# Reading a Nanobody Interface Residue by Residue

The target is a methylated-DNA–protein-cysteine methyltransferase from the Parcubacteria group; the sequence shown may be one domain of it.

Target sequence: MSRRLQTPEHAFASAVTEVVRSLSRGETVSYAEVARRAGYSGAARAVGSLMRKNHDPSVPCHRVIRSDGRCGEYNGGGEQKKAERLEQEGIALGMRIVAGQKTWYIKQSIV

Starting nanobody: EVQLVESGGGLVQAGGSLRLSCVASGIILGDRLMAWYRQPPGNERDWVATIVGGRIAYADSVKGRFTVSRDNAKNTLYLQMNSLEPEDTATYYCWDGRSGIWGQGTLVTVSS

In silico complex, binder last:
């Protein structure tokens, strides 16, 4: 029924969601790498927008981070909460104060 | 219901080649987002390559050595692996990007 026609927007969202679902505990990837794996190289900003709108707890959007190593925004309670979730998964993090704001960075290589 | 069945794994000497197959049922491959992943012994699963429509992306570690293709007449995804190294030893999985379904995997062992 609905499977006969799939809009480009639905295809993008589905592809990105499934790539993020494929990430294991203790794994992080950048928004750009998610876009590349989903077949939409150059769509890092759109991946970020999708992750910001995500309310499905089975999609581990906390594992998607910025290419500079910063945890970044997190719909599930902000950057500190994202850092806490990553820490619970065994990812080592550091904290810096940038322009009066706490920011959180992973200490492992970014993909 | 989607099922993916990998085959073609085995023992091969370094420098050798293998071709893996992933036969799909319950779906038509067509232009569908599909991927290969691998899980080295004692390690997490790693992304290897993605195909969607006519676009293919490879992990840096396999670029130039591995080639993904699909044969829609046989509803089969292929991974041609050349210049194999011991570091390529892993269980290789086919993945359907729309459903999130994994195959059972096929073991590739590369001996030095």
């Amino acid at each position: 029924m609905s499977r006969r026609l799939q809009t480009p927007e639905h295809a993008f969202a589905s592809a990105v969601t499934e790539v993020v679902r494929s990430l294991s505990r203790g794994e992080t990837v950048s928004y750009a790498e998610v876009a590349r794996r989903a077949g939409y190289s150059g769509a890092a900003r759109a991946v970020g927008s999708l992750m910001r709108k995500n309310h499905d707890p089975s999609v581990p959007c906390h594992r998607v981070i910025r290419s500079d190593g910063r945890c970044g925004e997190y719909n599930g309670g902000g950057e500190q909460k994202k850092a806490e979730r990553l820490e619970q998964e065994g990812i080592a993090l550091g904290m810096r104060i940038v322009a009066g704001q706490k920011t959180w960075y992973i200490k492992q290589s970014i993909v | 219901e989607v099922q993916l069945v990998e085959s073609g794994g085995g023992l091969v000497q370094a420098g050798g080649s293998l071709r893996l197959s992933c036969v799909a049922s319950g779906i038509i491959l067509g232009d569908r987002l599909m991927a290969w992943y691998r899980q080295p012994p004692g390690n997490e699963r790693d992304w290897v390559a993605t195909i969607v429509g006519g676009r293919i992306a490879y992990a840096d570690s396999v670029k130039g050595r591995f080639t993904v293709s699909r044969d829609n007449a046989k509803n089969t995804l292929y991974l041609q692996m050349n210049s194999l190294e011991p570091e390529d030893t892993a269980t290789y999985y086919c993945w359907d990007g729309r459903s999130g379904i994994w195959g059972q995997g096929t073991l590739v062992t590369v001996s030095s």

Structures and binding effects alike are computed, not measured: a model generated each interface, and the predicted effect of each change comes from scoring it. Residues are numbered sequentially along each chain as shown.

## Second binding loop: position 50

The first variant has proline in place of Thr50, in the nanobody's second binding loop (CDR2). The change is predicted to impair binding, so the starting design remains the best design so far. In that design, the side chain of Thr50 hydrogen-bonds to the backbone of the target's Arg37 and rests against the same residue. With proline, the modelling gives no placement of the binder that can be trusted. A likely reason is that proline's side chain has no group that can form a hydrogen bond, so it cannot replace the one threonine makes.

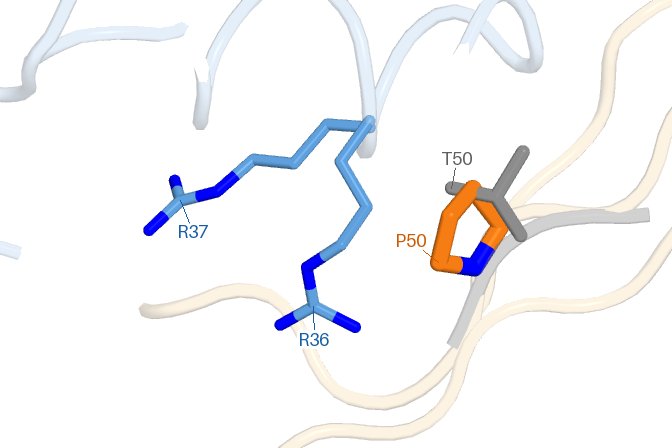
Proline in place of Thr50, with the old side chain in gray, the new one in orange and the target's Arg36 and Arg37 in blue; the variant is laid onto the earlier design's pose. In every panel, a dashed line is a polar contact in that particular model; only those that persist from model to model count as bonds in the text.

## First binding loop: position 33

The next variant puts valine in place of Leu33, in the first binding loop (CDR1). It is predicted to be neutral, and the best design so far is kept. Leu33 sits against the target's Ala15; Val33 still does, and also meets the target's Glu18. The binder shifts in its modelled pose, however. Val52 now contacts the target's Ala38 and Ala57 its Arg37, while Trp95 trades the target's Val19 for its Arg21 and Thr50 loses its hydrogen bond to the backbone of Arg37. The gains and losses may roughly cancel, since both side chains are hydrophobic and suit the small, nonpolar Ala15.

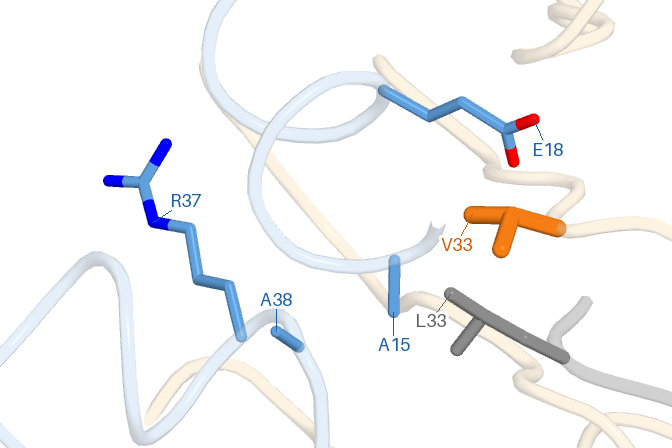
Valine in place of Leu33, with the target's Ala15, Glu18, Arg37 and Ala38.

At the same position, lysine in place of Leu33 is predicted to be deleterious, and the best design so far stands. Leucine's contact with the target's Ala15 is a meeting of two nonpolar side chains. With lysine, no dependable pose emerges, so there are no new contacts to interpret. The probable problem is a positive charge placed where the neighboring alanine can offer it nothing in return.

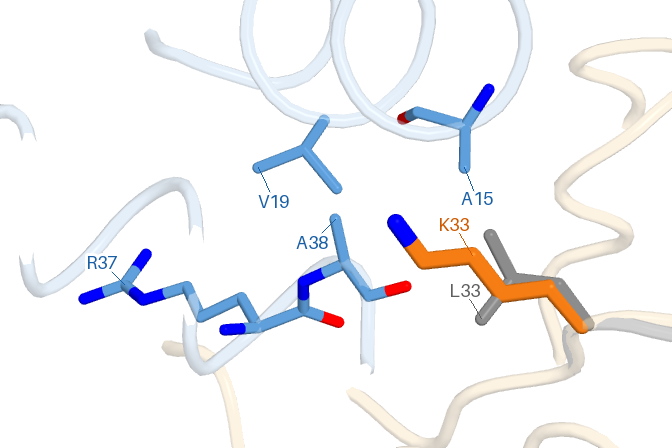
Lysine in place of Leu33, laid onto the earlier design's pose, with the target's Ala15, Val19, Arg37 and Ala38.

## Second binding loop: positions 55 and 57

Back in CDR2, one variant carries glutamine in place of Arg55. This change is predicted to diminish binding, and it is not carried forward. The side chain of Arg55 hydrogen-bonds to the backbone of the target's Gly39. Glutamine can also form hydrogen bonds, yet the model finds no convincing arrangement for it. Its shorter side chain may not reach as far as arginine's, although without a reliable pose this remains a guess.

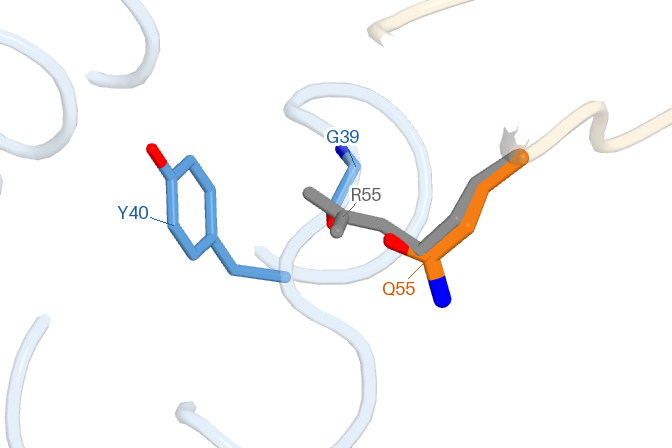
Glutamine in place of Arg55, laid onto the earlier design's pose, with the target's Gly39 and Tyr40.

Two residues along, Ala57 makes only slight contact with the target's Arg36. Asparagine in place of Ala57 is predicted to be harmful, so alanine stays. The modelled interface is no longer dependable. Asparagine is larger and more polar than alanine, but so faint an original contact does not explain the result.

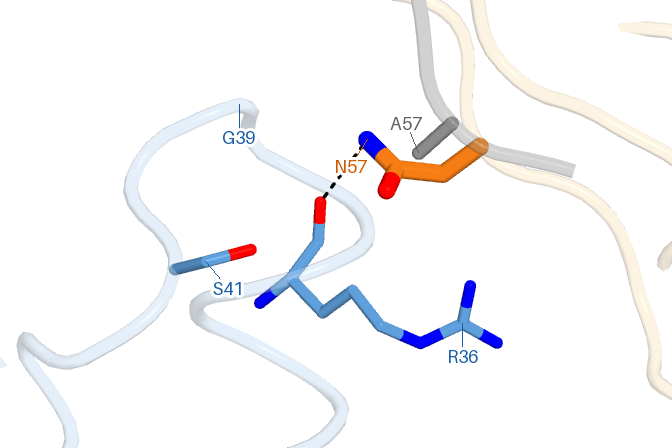
Asparagine in place of Ala57, with the target's Arg36, Gly39 and Ser41.

Aspartate in place of Ala57 tests a negative charge near that same Arg36, where simple electrostatics might suggest an attraction. The prediction is that it impairs binding, and the best design so far is unchanged. Again, the model settles on no credible pose. Opposite charges near each other are evidently not enough to guarantee a better predicted interface.

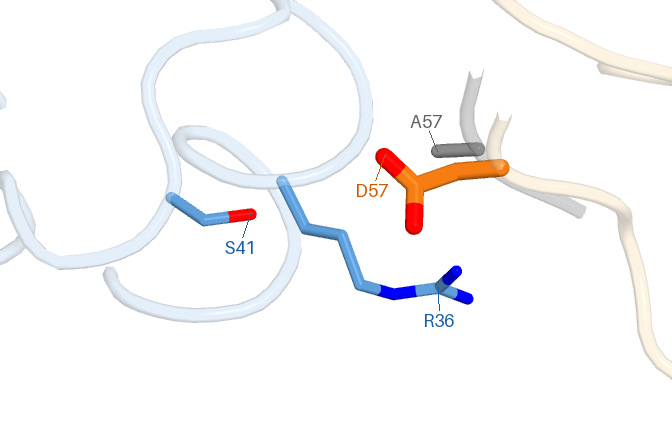
Aspartate in place of Ala57, with the target's Arg36 and Ser41.

Threonine in place of Ala57 adds a hydroxyl and some bulk without any charge. It too is predicted to be deleterious, and it is set aside. The slight touch on the target's Arg36 gives way to an interface the model cannot place with confidence. Charge cannot be the whole story at this position, because threonine has none.

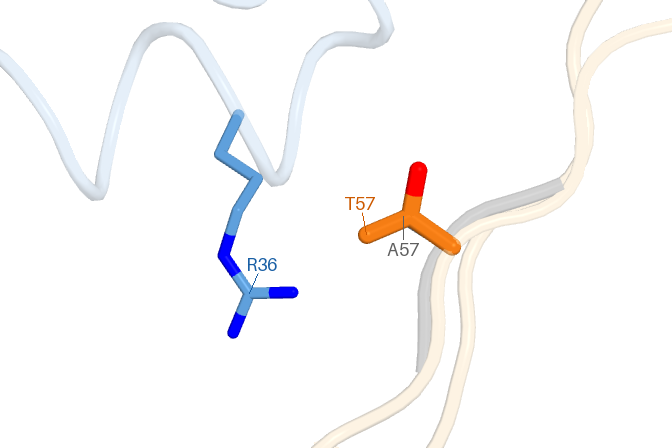
Threonine in place of Ala57, laid onto the earlier design's pose, with the target's Arg36.

Glycine in place of Ala57 goes the other way, removing the side chain's only carbon. Binding is predicted to diminish here as well, and Ala57 is retained. No trustworthy pose results. Added bulk therefore cannot account for every result at position 57 either, and the contacts leave the preference for alanine unexplained.

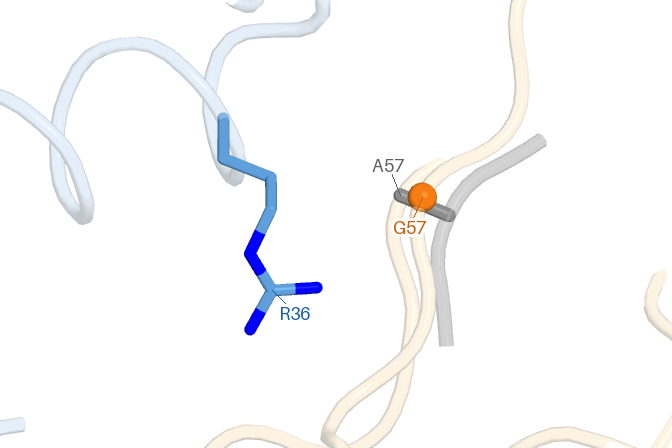
Glycine in place of Ala57, with the target's Arg36.

## Third binding loop: position 100

In the third binding loop (CDR3), a variant has asparagine in place of Gly100. The change is predicted to boost binding by a large margin, and the variant becomes the best design so far. Gly100 only grazes the target's Glu18; Asn100 lies lightly against the target's Arg21 and Ser22. Elsewhere, the binder's Arg45 gains a hydrogen bond to the target's Ser24, and Arg55 now rests on the target's Tyr40, while Trp95 gives up its contact with Val19. Asparagine brings a polar side chain where glycine has none, which plausibly suits these polar neighbors, but its own contacts look modest for so large a predicted gain.

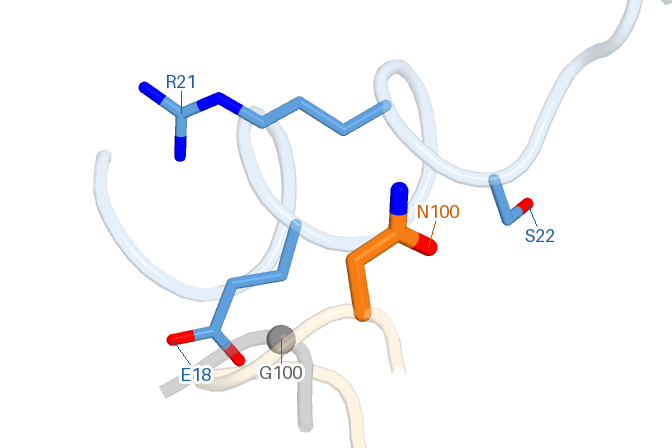
Asparagine in place of Gly100, with the target's Glu18, Arg21 and Ser22.

## Second binding loop: positions 50, 52 and 56

Position 50 is now revisited with Asn100 in place. Arginine instead of Thr50 is predicted to be strongly deleterious, so threonine stays. Thr50 is still hydrogen-bonded through its side chain to the backbone of the target's Arg37, and still packed against that residue. The arginine variant yields no reliable pose. Arginine can form hydrogen bonds, so the likelier difficulty is its much greater size, or its positive charge so close to the target's own Arg36 and Arg37.

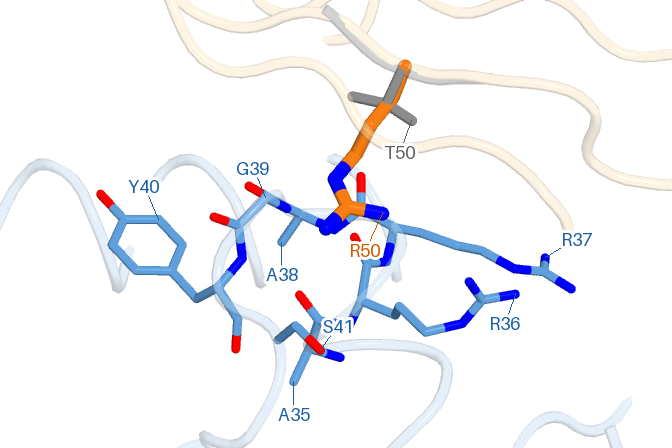
Arginine in place of Thr50, laid onto the earlier design's pose, with target residues from Ala35 to Ser41, including Arg36 and Arg37.

Another variant places tyrosine at position 52 in place of Val52. It is predicted to improve binding, and it becomes the best design so far. Val52 merely brushes the target's Ala38 and Gly39. The side chain of Tyr52 hydrogen-bonds to the backbone of the target's Ala11 and packs against Ala11, Ala15 and Tyr40. In addition, the backbone of the binder's Arg98 gains a hydrogen bond to the target's Glu18. Tyrosine probably suits this spot because it combines a broad aromatic ring, for the alanines and Tyr40, with a hydroxyl that can hydrogen-bond.

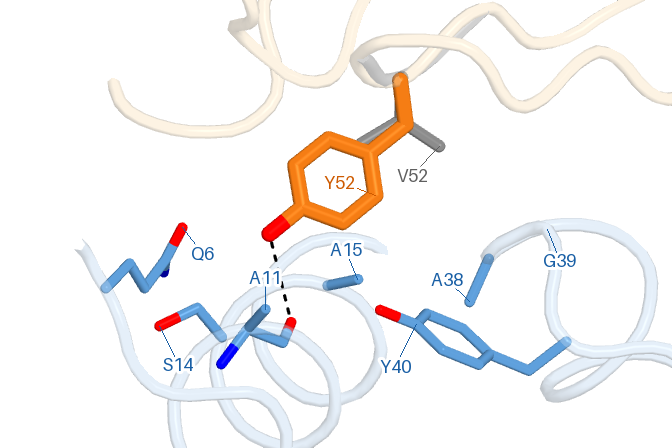
Tyrosine in place of Val52, with the target's Ala11, Ala15 and Tyr40 among the residues drawn.

Alanine in place of Thr50 strips that side chain back to a single carbon. The change is predicted to impair binding severely, and it is rejected. Thr50's hydrogen bond to the backbone of Arg37 and its packing there have no dependable replacement in the model. Alanine is small and uncharged, so neither size nor charge is the obvious objection; the missing hydroxyl is the simplest explanation.

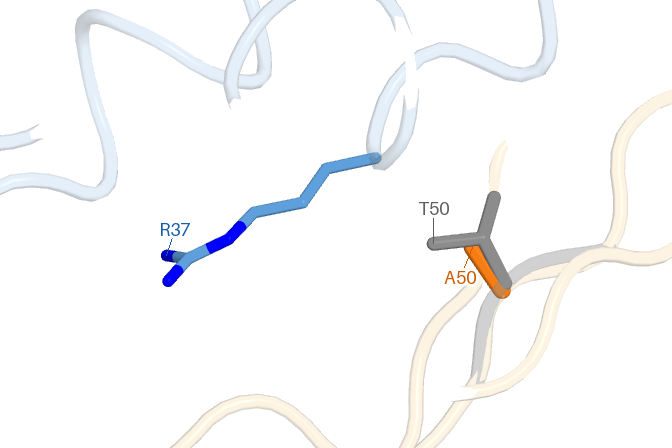
Alanine in place of Thr50, laid onto the earlier design's pose, with the target's Arg37.

Leucine in place of Ile56 swaps one hydrophobic side chain for another of the same size but different branching. The change is predicted to be beneficial, and Leu56 is carried forward in the new best design so far. Neither residue makes a lasting contact with the target, so the interface does not show where the improvement comes from. An effect within the loop itself is possible, but nothing here demonstrates it.

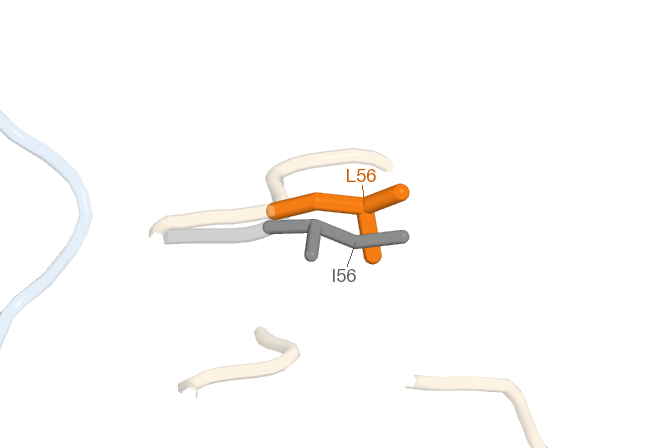
Leucine in place of Ile56, with no target residue close enough to be drawn.

## First binding loop: position 31

At the edge of CDR1, histidine in place of Asp31 is predicted to be harmless, neither raising nor lowering binding noticeably. The best design so far keeps its aspartate. Asp31 only skims the target's Arg3, and His31 has no stable contact at all. Although aspartate and arginine carry opposite charges, so loose an encounter probably contributes little.

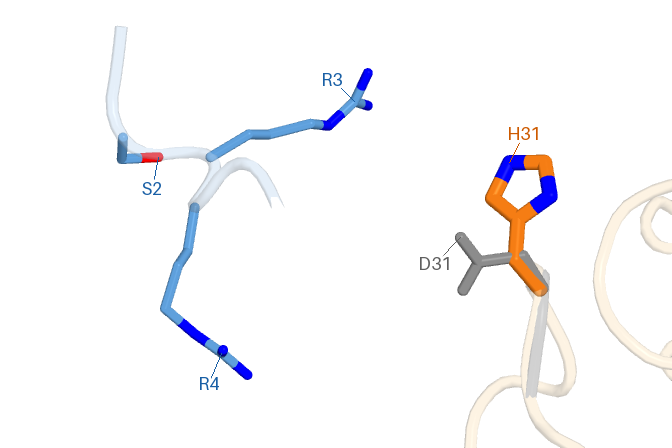
Histidine in place of Asp31, with the target's Ser2, Arg3 and Arg4.

Arginine in place of Asp31 is a sterner test, since it reverses the charge facing Arg3. This change, too, is predicted to be neutral, and aspartate remains. Arg31 makes no steady contact with the target. The side chain may simply point away from the like charges, which would fit the idea that this position matters little.

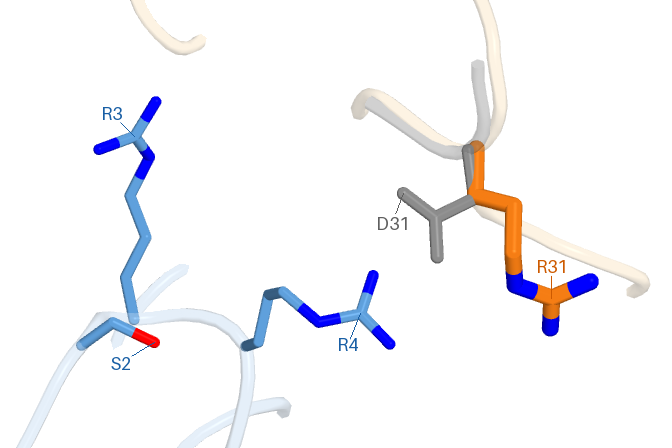
Arginine in place of Asp31, with the target's Ser2, Arg3 and Arg4.

## Second binding loop: position 54

Glutamate in place of Gly54 gives this part of CDR2 a long, negatively charged side chain. Its predicted effect on binding is negligible, and glycine is kept. Neither Gly54 nor Glu54 holds a steady contact with the target, which is consistent with the flat result.

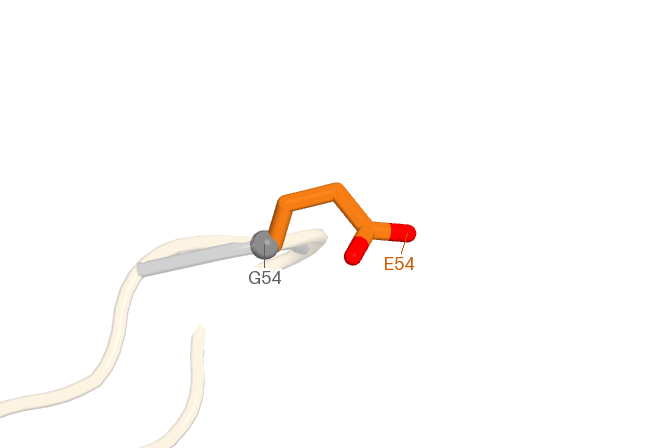
Glutamate in place of Gly54, with no target residue close enough to be drawn.

## First binding loop: position 33 revisited

Arginine in place of Leu33 again brings a long, positively charged side chain to the target's Ala15. The prediction is a severe loss of binding, so leucine is retained. Leu33's packing on Ala15 is not replaced by any arrangement the model trusts. As with lysine, the likely fault is charge in a nonpolar contact, and the nearby negative charge of the target's Glu18 does not appear to make up for it.

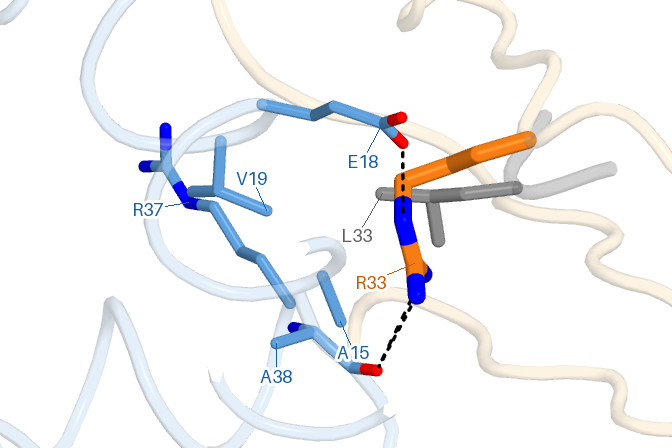
Arginine in place of Leu33, with the target's Ala15, Glu18, Val19, Arg37 and Ala38.

## The overall best design

The best design overall combines asparagine at position 100, tyrosine at 52 and leucine at 56. It is predicted to bind far better than the starting nanobody, and its modelled interface is a confident one.

Final nanobody: EVQLVESGGGLVQAGGSLRLSCVASGIILGDRLMAWYRQPPGNERDWVATIYGGRLAYADSVKGRFTVSRDNAKNTLYLQMNSLEPEDTATYYCWDGRSNIWGQGTLVTVSS

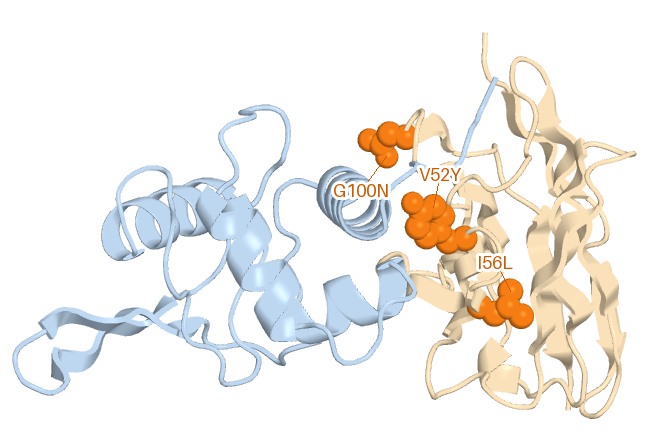
The whole final complex, with the target in pale blue, the binder in pale orange and the side chains that differ from the start shown as orange spheres.

## What this target wants from a binder

The predictions favor a binder that fits its side chains closely to the target's helical surface around Ala11, Ala15, Glu18 and Ser22, and to the neighboring stretch from Arg36 to Tyr40.

At position 33, they favor a hydrophobic side chain against Ala15: leucine and valine are predicted to be about equal, while lysine and arginine are harmful. At position 50, they favor threonine, whose compact side chain both hydrogen-bonds to the backbone of Arg37 and packs there; proline, alanine and arginine all fall short. At position 52, tyrosine is preferred to valine, with its ring against Ala11, Ala15 and Tyr40 and its side chain hydrogen-bonded to the backbone of Ala11.

Arginine is favored over glutamine at position 55, where it hydrogen-bonds to the backbone of Gly39 and, in the final design, also packs on Tyr40. At position 100, asparagine is strongly preferred to glycine, and in the final model its side chain hydrogen-bonds to the backbone of Arg21.

The final model also relies on residues that were never varied. Trp47 packs on Arg36 and Arg37, Trp95 packs on Glu18, Val19 and Ser22, and the backbone of Arg98 hydrogen-bonds to Glu18. Keeping them is prudent, though their individual worth is untested.

Two preferences should be held as observations without a mechanism: alanine at position 57, where all four replacements are predicted to be harmful, and leucine at position 56. Positions 31 and 54 look tolerant of the changes tried, so they offer freedom but little predicted gain. Above all, the predictions advise against placing a positive charge at position 33 or giving up the threonine at position 50, and they caution that a favorable charge pairing on paper need not improve the interface.